# Shaping a nanobody against a rhodanese domain protein

A tyrosine on one of the target's helices lies where all three CDR loops of the nanobody meet, offering a ring to pack against and a hydroxyl for hydrogen bonding. The target is a rhodanese domain-containing protein from Erysipelotrichaceae.

Target sequence: MDNTYKTYDTDKLVEQAQRAGTPIVDVRPKEMYAEGHIPGAVNIPLADMETADVKPGSVLYCMTGYHAGLAEEVLHKRGIRATDIGGMDFYHGPVEK

Starting nanobody: EVQLVESGGGVVQPGGSLRLSCAASGFTFSKYMMAWYRQAAGIERELIASIDDNGKKRYVDSVKGRFTISRDNSENTMYLQMNSLRAEDTGLYYCARFDEDDPSKVYWGQGTLVTVSS

Folding the sequences together gives this model.
């Protein structure tokens, strides 16, 4: 049975993105981003994904991966390569404001 | 009122299995993303697995292939099947209900203790 699921090593994927200069996009609402986000992340809320200028190759996160997965789908329909890497609840590294 | 009651925790040897249950009441269970969090001593709660209202499952990588989250909407119950348990899986396991529109609206159960020791 094709029972779709995802697994996340968000810490490792964030570290890899930071080292490579890969754009990291926080898809949460701006208020949550302002309260704390992954260092170097830019905020592009899910609600804006139909029109936002998202760099190809970006990695996406939210709290649990749910909204990041939705953002990934929207971007893929627009022909923009992007990858859902989970969310803050899987992340144990530094947080910036 | 939202109530989440976990059960099924206990003491088990490494390599063993446990199945946790979360009985839910006070809301329309089938409409909500549900999750299991784990809290080891001296550490913040960490998300282990979630299952959304469409049945899509998400896991932290460290439990890949060992844990399976599921839900039975007719019984208002969520489960966590934990196989191949390791010492680092020891902790309090909490059932949680998310609100997709407001992350501050997370409802927690009381927790059920899992101890993995030889």

Both the structures and the shifts in binding described here are a computer model's predictions, not measurements. Residues are numbered sequentially along each chain, without an antibody numbering scheme.

At the start, the binder's Met33, Asp52, Arg58 and Glu100 surround that tyrosine, Tyr66. CDR2 pairs with the target strand running from Tyr5 to Tyr8, while framework residues cover the target's Asp89 and Phe90. Each round compares a variant with the best design so far, called the reference.

## Round 1: M33L

M33L, in CDR1, is predicted to improve binding greatly and becomes the reference. Leucine rests against the target's Tyr66 as methionine does, and the binder's Asp53 gains a hydrogen bond to that tyrosine. The shorter, less flexible side chain may let the loops settle around the ring.

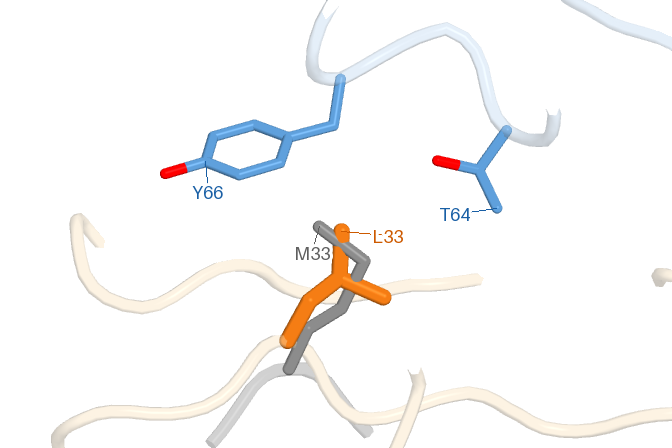
M33L beside the target's Thr64 and Tyr66, with the old side chain gray, the new one orange and target residues blue. Each close-up shows one of several predicted models, with close polar atoms joined by dashes; the discussion ignores those that don't recur across predictions.

## Round 2: V106R

With V106R, in CDR3, predicted binding is reduced, so valine stays. Valine has no lasting contact with the target, whereas arginine forms a salt bridge with its Asp89. However, the binder's Asp53 loses its hydrogen bond to the target's Tyr66, which may outweigh the new charge pair in this reference.

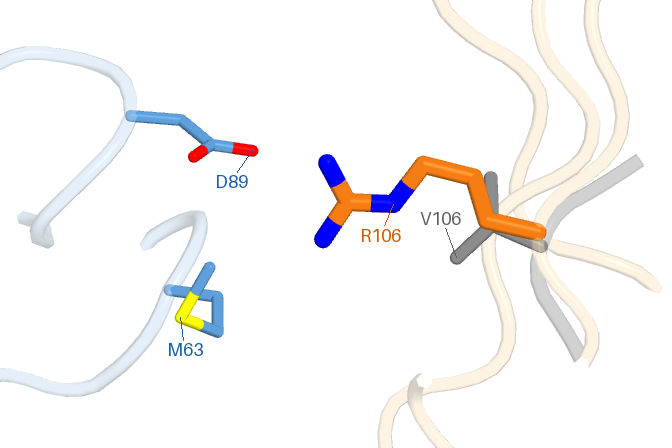
V106R with the target's Met63 and Asp89.

## Round 3: D101S

The CDR3 change D101S sharply reduces predicted binding and is dropped. Aspartate lies against the target's Pro29, but the serine variant cannot be placed reliably on the target, so its contacts are unknown. A side chain this small may support the loop's shape less well.

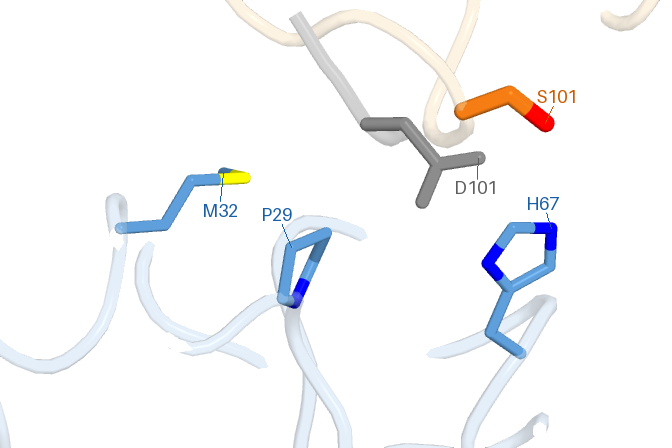
D101S with the target's Pro29, Met32 and His67.

## Round 4: D102F

D102F, also in CDR3, is predicted to impair binding severely, and the reference stands. Neither side chain holds a contact with the target. The binder's Lys57 gains a backbone hydrogen bond with the target's Thr4, while its Asp53 loses the bond to the target's Tyr66. These shifts hardly explain so large an effect, though a bulky, hydrophobic ring could disturb the loop.

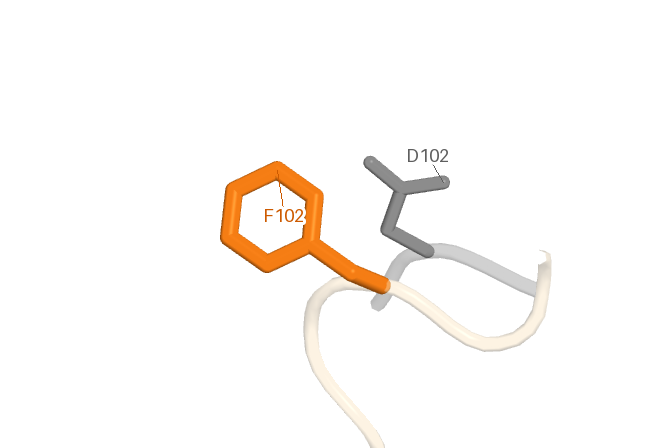
D102F, with no target residue near enough to draw.

## Round 5: E100Q

Predicted binding is greatly reduced by E100Q in CDR3, so glutamate is kept. In the reference it hydrogen-bonds to the target's Thr64 side chain and the backbone of Met63 and Thr64, and lies against Tyr66 and His67. The glutamine variant yields no trustworthy bound arrangement. Because the two side chains are similar in size, the charged carboxylate is probably what suits this target loop.

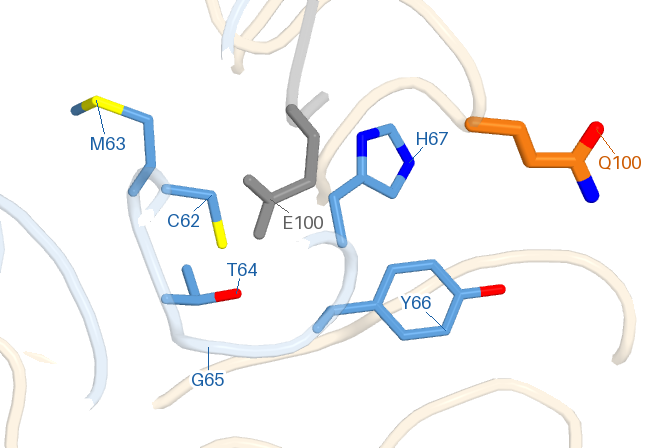
E100Q laid onto the earlier design's pose, with target residues Cys62 through His67.

## Round 6: F98Y

F98Y, in CDR3, is predicted to impair binding and is set aside. Phenylalanine touches the target's Met63 and Thr64, while tyrosine keeps only Thr64. The binder's Glu100 also loses its hydrogen bond to the target's Thr64 side chain and its contact with His67. The added hydroxyl may crowd this spot and displace the glutamate.

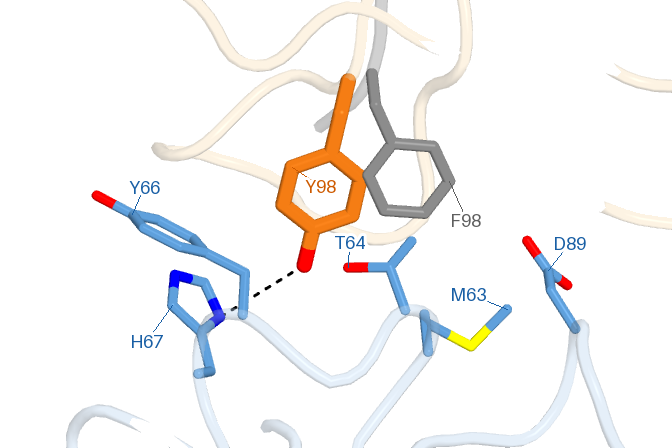
F98Y with the target's Met63, Thr64, Tyr66, His67 and Asp89.

## Round 7: F98L

F98L improves predicted binding and joins M33L in the reference. Where phenylalanine presses on the target's Met63 and Thr64, leucine only grazes Thr64, and the bond from the binder's Asp53 to the target's Tyr66 disappears. The contacts do not account for the gain. Taken with the tyrosine result, it suggests that a smaller nonpolar residue fits more comfortably.

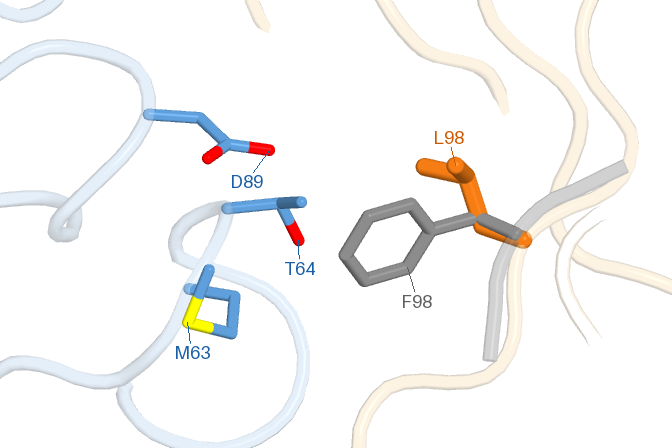
F98L with the target's Met63, Thr64 and Asp89.

## Round 8: Y59D

With Y59D, in CDR2, predicted binding is reduced, and tyrosine is retained. Both residues pair their backbone with the target's Lys6 and Tyr8 and touch its Tyr5 and Thr7. Aspartate adds hydrogen bonds to Tyr5 and Thr7, and the binder's Lys56 meets the target's Thr4. These additions may not repay the cost of losing an aromatic surface and partly shielding a charge from water.

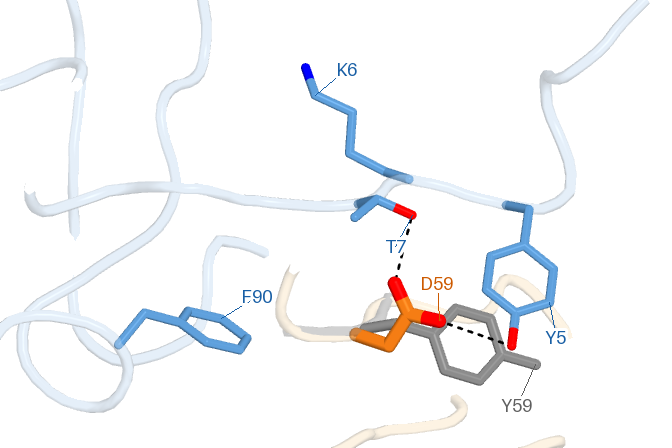
Y59D with the target's Tyr5, Lys6, Thr7 and Phe90.

## Round 9: V106R

V106R, now tried alongside Leu98, is predicted to improve binding and is carried forward. Arginine again supplies the salt bridge to the target's Asp89 that valine cannot make. The binder's Glu100 loses its bond to the target's Thr64 backbone, and its Asp101 eases off the target's Pro29.

Unlike in round 2, the reference has no Asp53 hydrogen bond to lose, and the smaller Leu98 may leave arginine more room. The value of a change can depend on the residues around it.

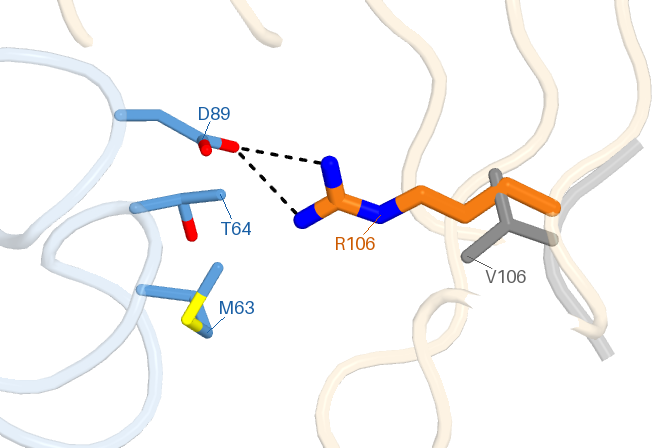
V106R with the target's Met63, Thr64 and Asp89.

## Round 10: E100V

E100V causes a large reduction in predicted binding and is discarded. Valine still touches the target's Tyr66 and His67 but loses glutamate's hydrogen bond and packing with Thr64. A short, nonpolar side chain apparently cannot stand in for that polar link.

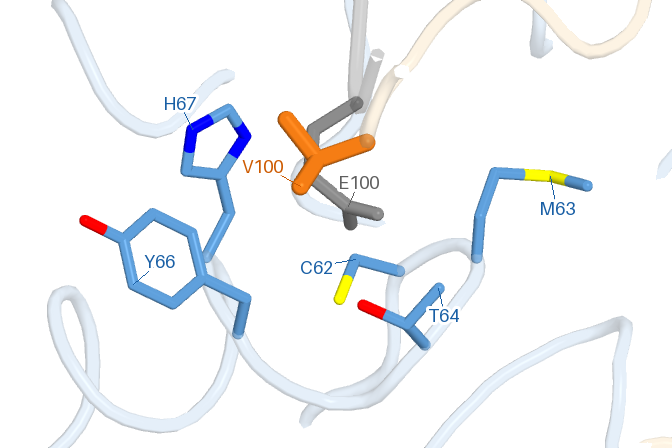
E100V with the target's Cys62, Met63, Thr64, Tyr66 and His67.

## Round 11: E100M

E100M is predicted to impair binding, leaving the reference as it is. Methionine lies against the target's Tyr66 and bonds through its backbone to His67, while the binder's Pro103 reaches the target's Met63. Glutamate's hydrogen bond to the target's Thr64 is gone. Length may explain why methionine fares less badly than valine, but the similarly long glutamine shows that length alone is not enough.

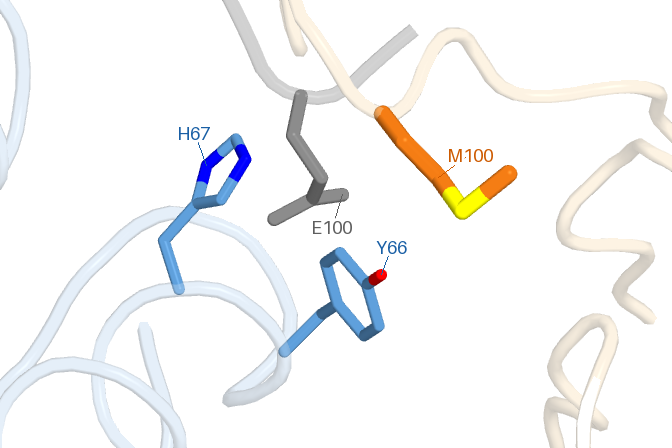
E100M with the target's Tyr66 and His67, the old binder laid onto the new pose.

## Round 12: N54S

Predicted binding is essentially unchanged by N54S in CDR2, so asparagine remains. Neither small polar residue engages the target steadily, which probably explains the tolerance. Elsewhere, the binder's Asp101 settles against the target's Pro29, and its Lys56 approaches the like-charged Lys6 of the target.

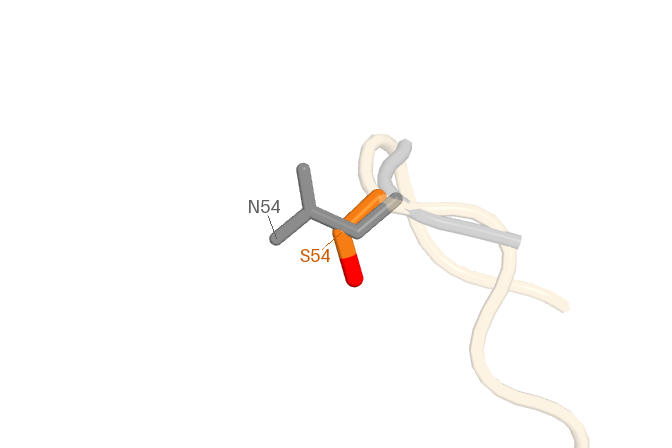
N54S, with no target residue within drawing range.

## Round 13: R58W

R58W, in CDR2, is predicted to impair binding strongly and is not kept. Arginine hydrogen-bonds to the target's Tyr8 and lies along Tyr8, Gly65 and Tyr66. Tryptophan preserves the Tyr8 and Tyr66 contacts but trades Gly65 for the target's Lys6, whose positive charge also ends up near the binder's Lys56. A rigid, neutral ring may fit poorly in a space suited to a flexible cation.

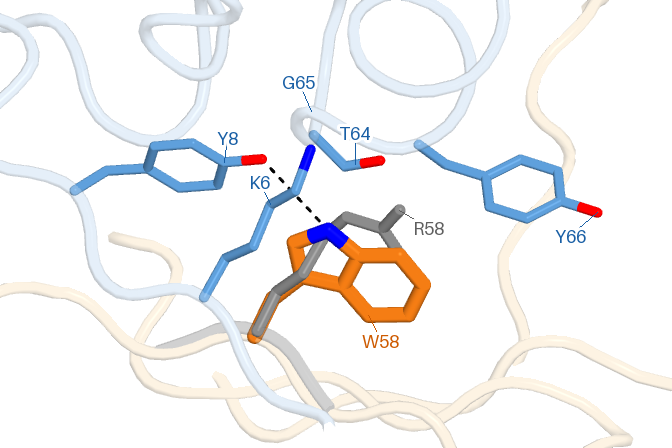
R58W with the target's Lys6, Tyr8, Thr64, Gly65 and Tyr66.

## Round 14: R58K

With R58K, predicted binding is greatly reduced, and arginine stays. Lysine keeps the contacts with the target's Tyr8 and Gly65, adding a hydrogen bond to the Gly65 backbone and a salt bridge with the target's Asp84. It no longer touches Tyr66. Positive charge thus seems insufficient, and arginine's flat guanidinium group may be needed to fit against Gly65 and Tyr66 together.

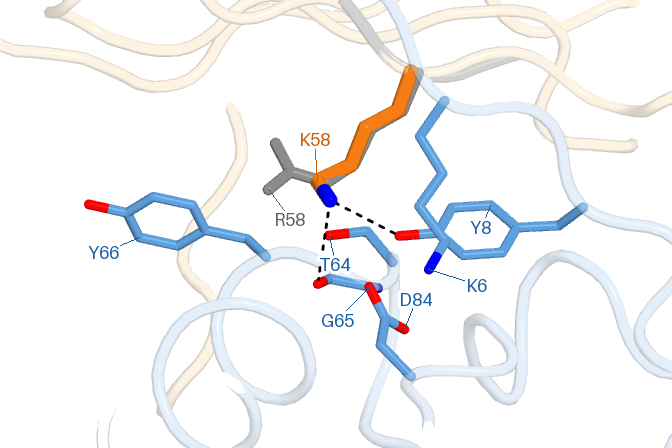
R58K with the target's Lys6, Tyr8, Gly65, Tyr66 and Asp84.

## Round 15: D101I

D101I leaves predicted binding about the same and is not adopted. In this reference, aspartate only brushes the target's Pro29, Met32 and His67. Isoleucine sits more firmly on Pro29 and His67, and the binder's Glu100 gains contact with the target's Cys62 and Met63, including a bond to the Met63 backbone. The charge at 101 appears dispensable here, so serine's problem, in an earlier reference, may be its size.

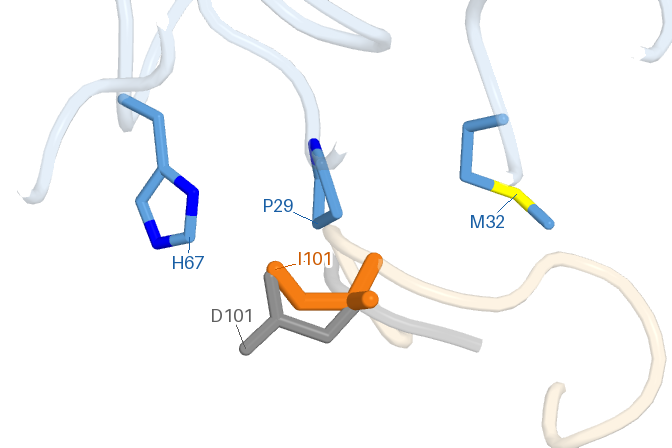
D101I with the target's Pro29, Met32 and His67.

## Round 16: L33I

L33I, in CDR1, makes little difference to predicted binding, so leucine is retained. Both isomers rest on the target's Tyr66, and the binder's Lys56 picks up a contact with the target's Thr4. Where the side chain branches seems to matter little.

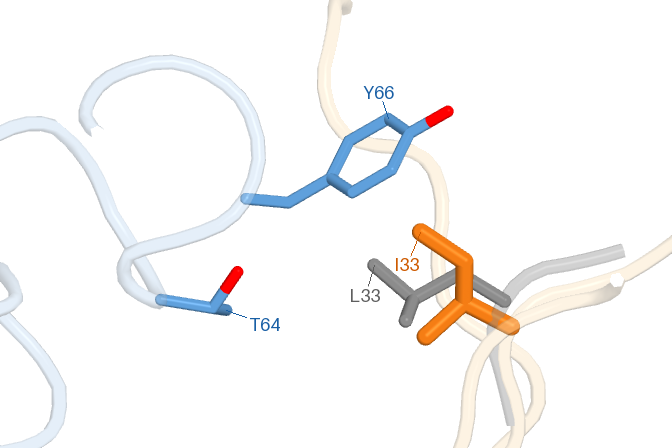
L33I with the target's Thr64 and Tyr66.

## Round 17: K31E

After the CDR1 charge reversal K31E, predicted binding is about level, and the reference holds. Neither residue has a stable partner on the target, which probably makes the charge unimportant. The binder's Lys57 gains a backbone hydrogen bond with the target's Thr4 and a contact with Tyr5, without evident benefit.

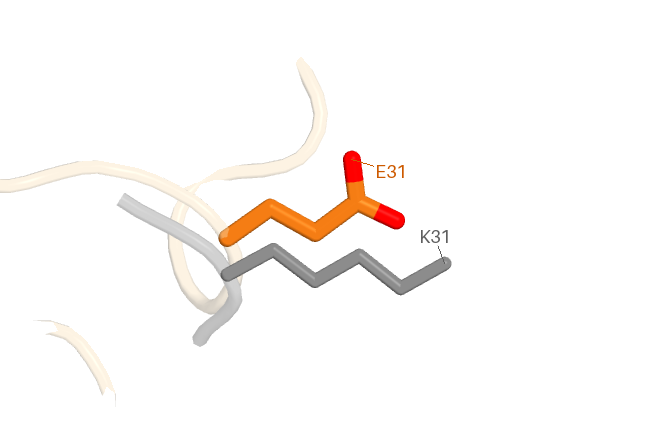
K31E, with no target residue close enough to show.

## Round 18: L33T

L33T is predicted neither to improve nor to impair binding appreciably, and leucine stays. Threonine gives up leucine's contact with the target's Tyr66. Meanwhile, the binder's Leu47 gains a backbone hydrogen bond with the target's Asp89, and its Glu100 swaps packing on the target's His67 for a backbone bond. These may compensate, or the gain in round 1 may owe more to removing methionine than to leucine's own contact.

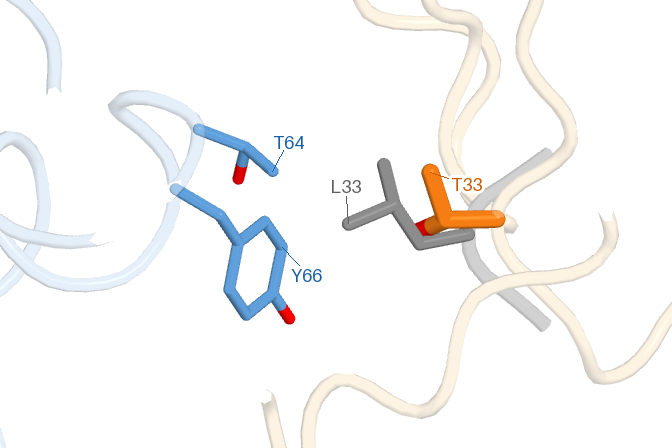
L33T with the target's Thr64 and Tyr66.

## Round 19: K57R

Predicted binding is effectively unchanged with K57R in CDR2, so lysine is kept. Both residues pair their backbone with the target's Lys6, and arginine adds a hydrogen bond to the backbone of the target's Asn3. This position probably contributes mainly through its main chain.

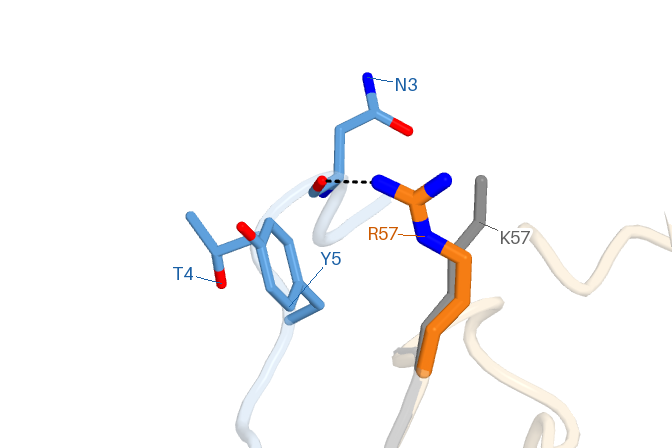
K57R with the target's Asn3, Thr4 and Tyr5.

## The final design and what this target wants

The best design of the series is that of round 9, M33L+F98L+V106R. Its predicted binding is greatly improved over the start, and its interface is modelled with confidence.

Final nanobody: EVQLVESGGGVVQPGGSLRLSCAASGFTFSKYLMAWYRQAAGIERELIASIDDNGKKRYVDSVKGRFTISRDNSENTMYLQMNSLRAEDTGLYYCARLDEDDPSKRYWGQGTLVTVSS

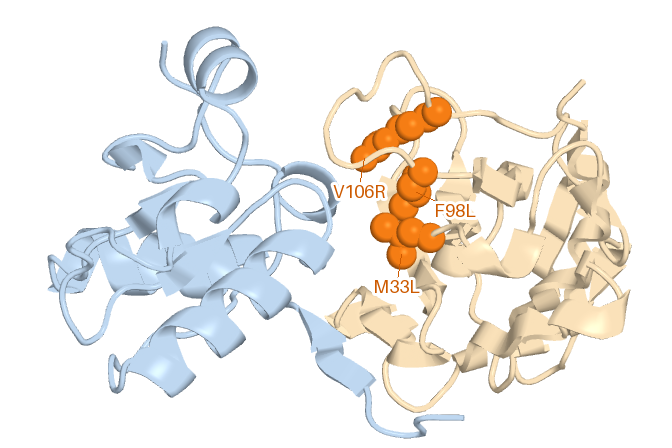
The whole final complex, with the target pale blue, the binder pale orange and side chains that differ from the start as orange spheres.

The predictions most strongly favor keeping the binder's Arg58, which spans the target's Tyr8, Gly65 and Tyr66, and its Glu100, which hydrogen-bonds to the target's Thr64. Along the target strand, they favor an aromatic residue over aspartate at binder position 59, where CDR2 pairs backbone to backbone. The framework's Tyr37, Leu47 and Val60 cover the target's Asp89 and Phe90, although no round tests them.

Around these anchors, the predictions prefer a compact residue to methionine at binder position 33, with leucine, isoleucine and threonine about equal. They also favor leucine over an aromatic ring at 98 and, once that leucine is present, arginine at 106 to pair with the target's Asp89. Binder positions 31, 54 and 57 tolerate the changes tried, as 101 does isoleucine.

They disfavor serine at 101, phenylalanine at 102 and even conservative replacements of Arg58 or Glu100. An added hydrogen bond or salt bridge is no guarantee of better predicted binding, and has to be weighed against what the change takes away.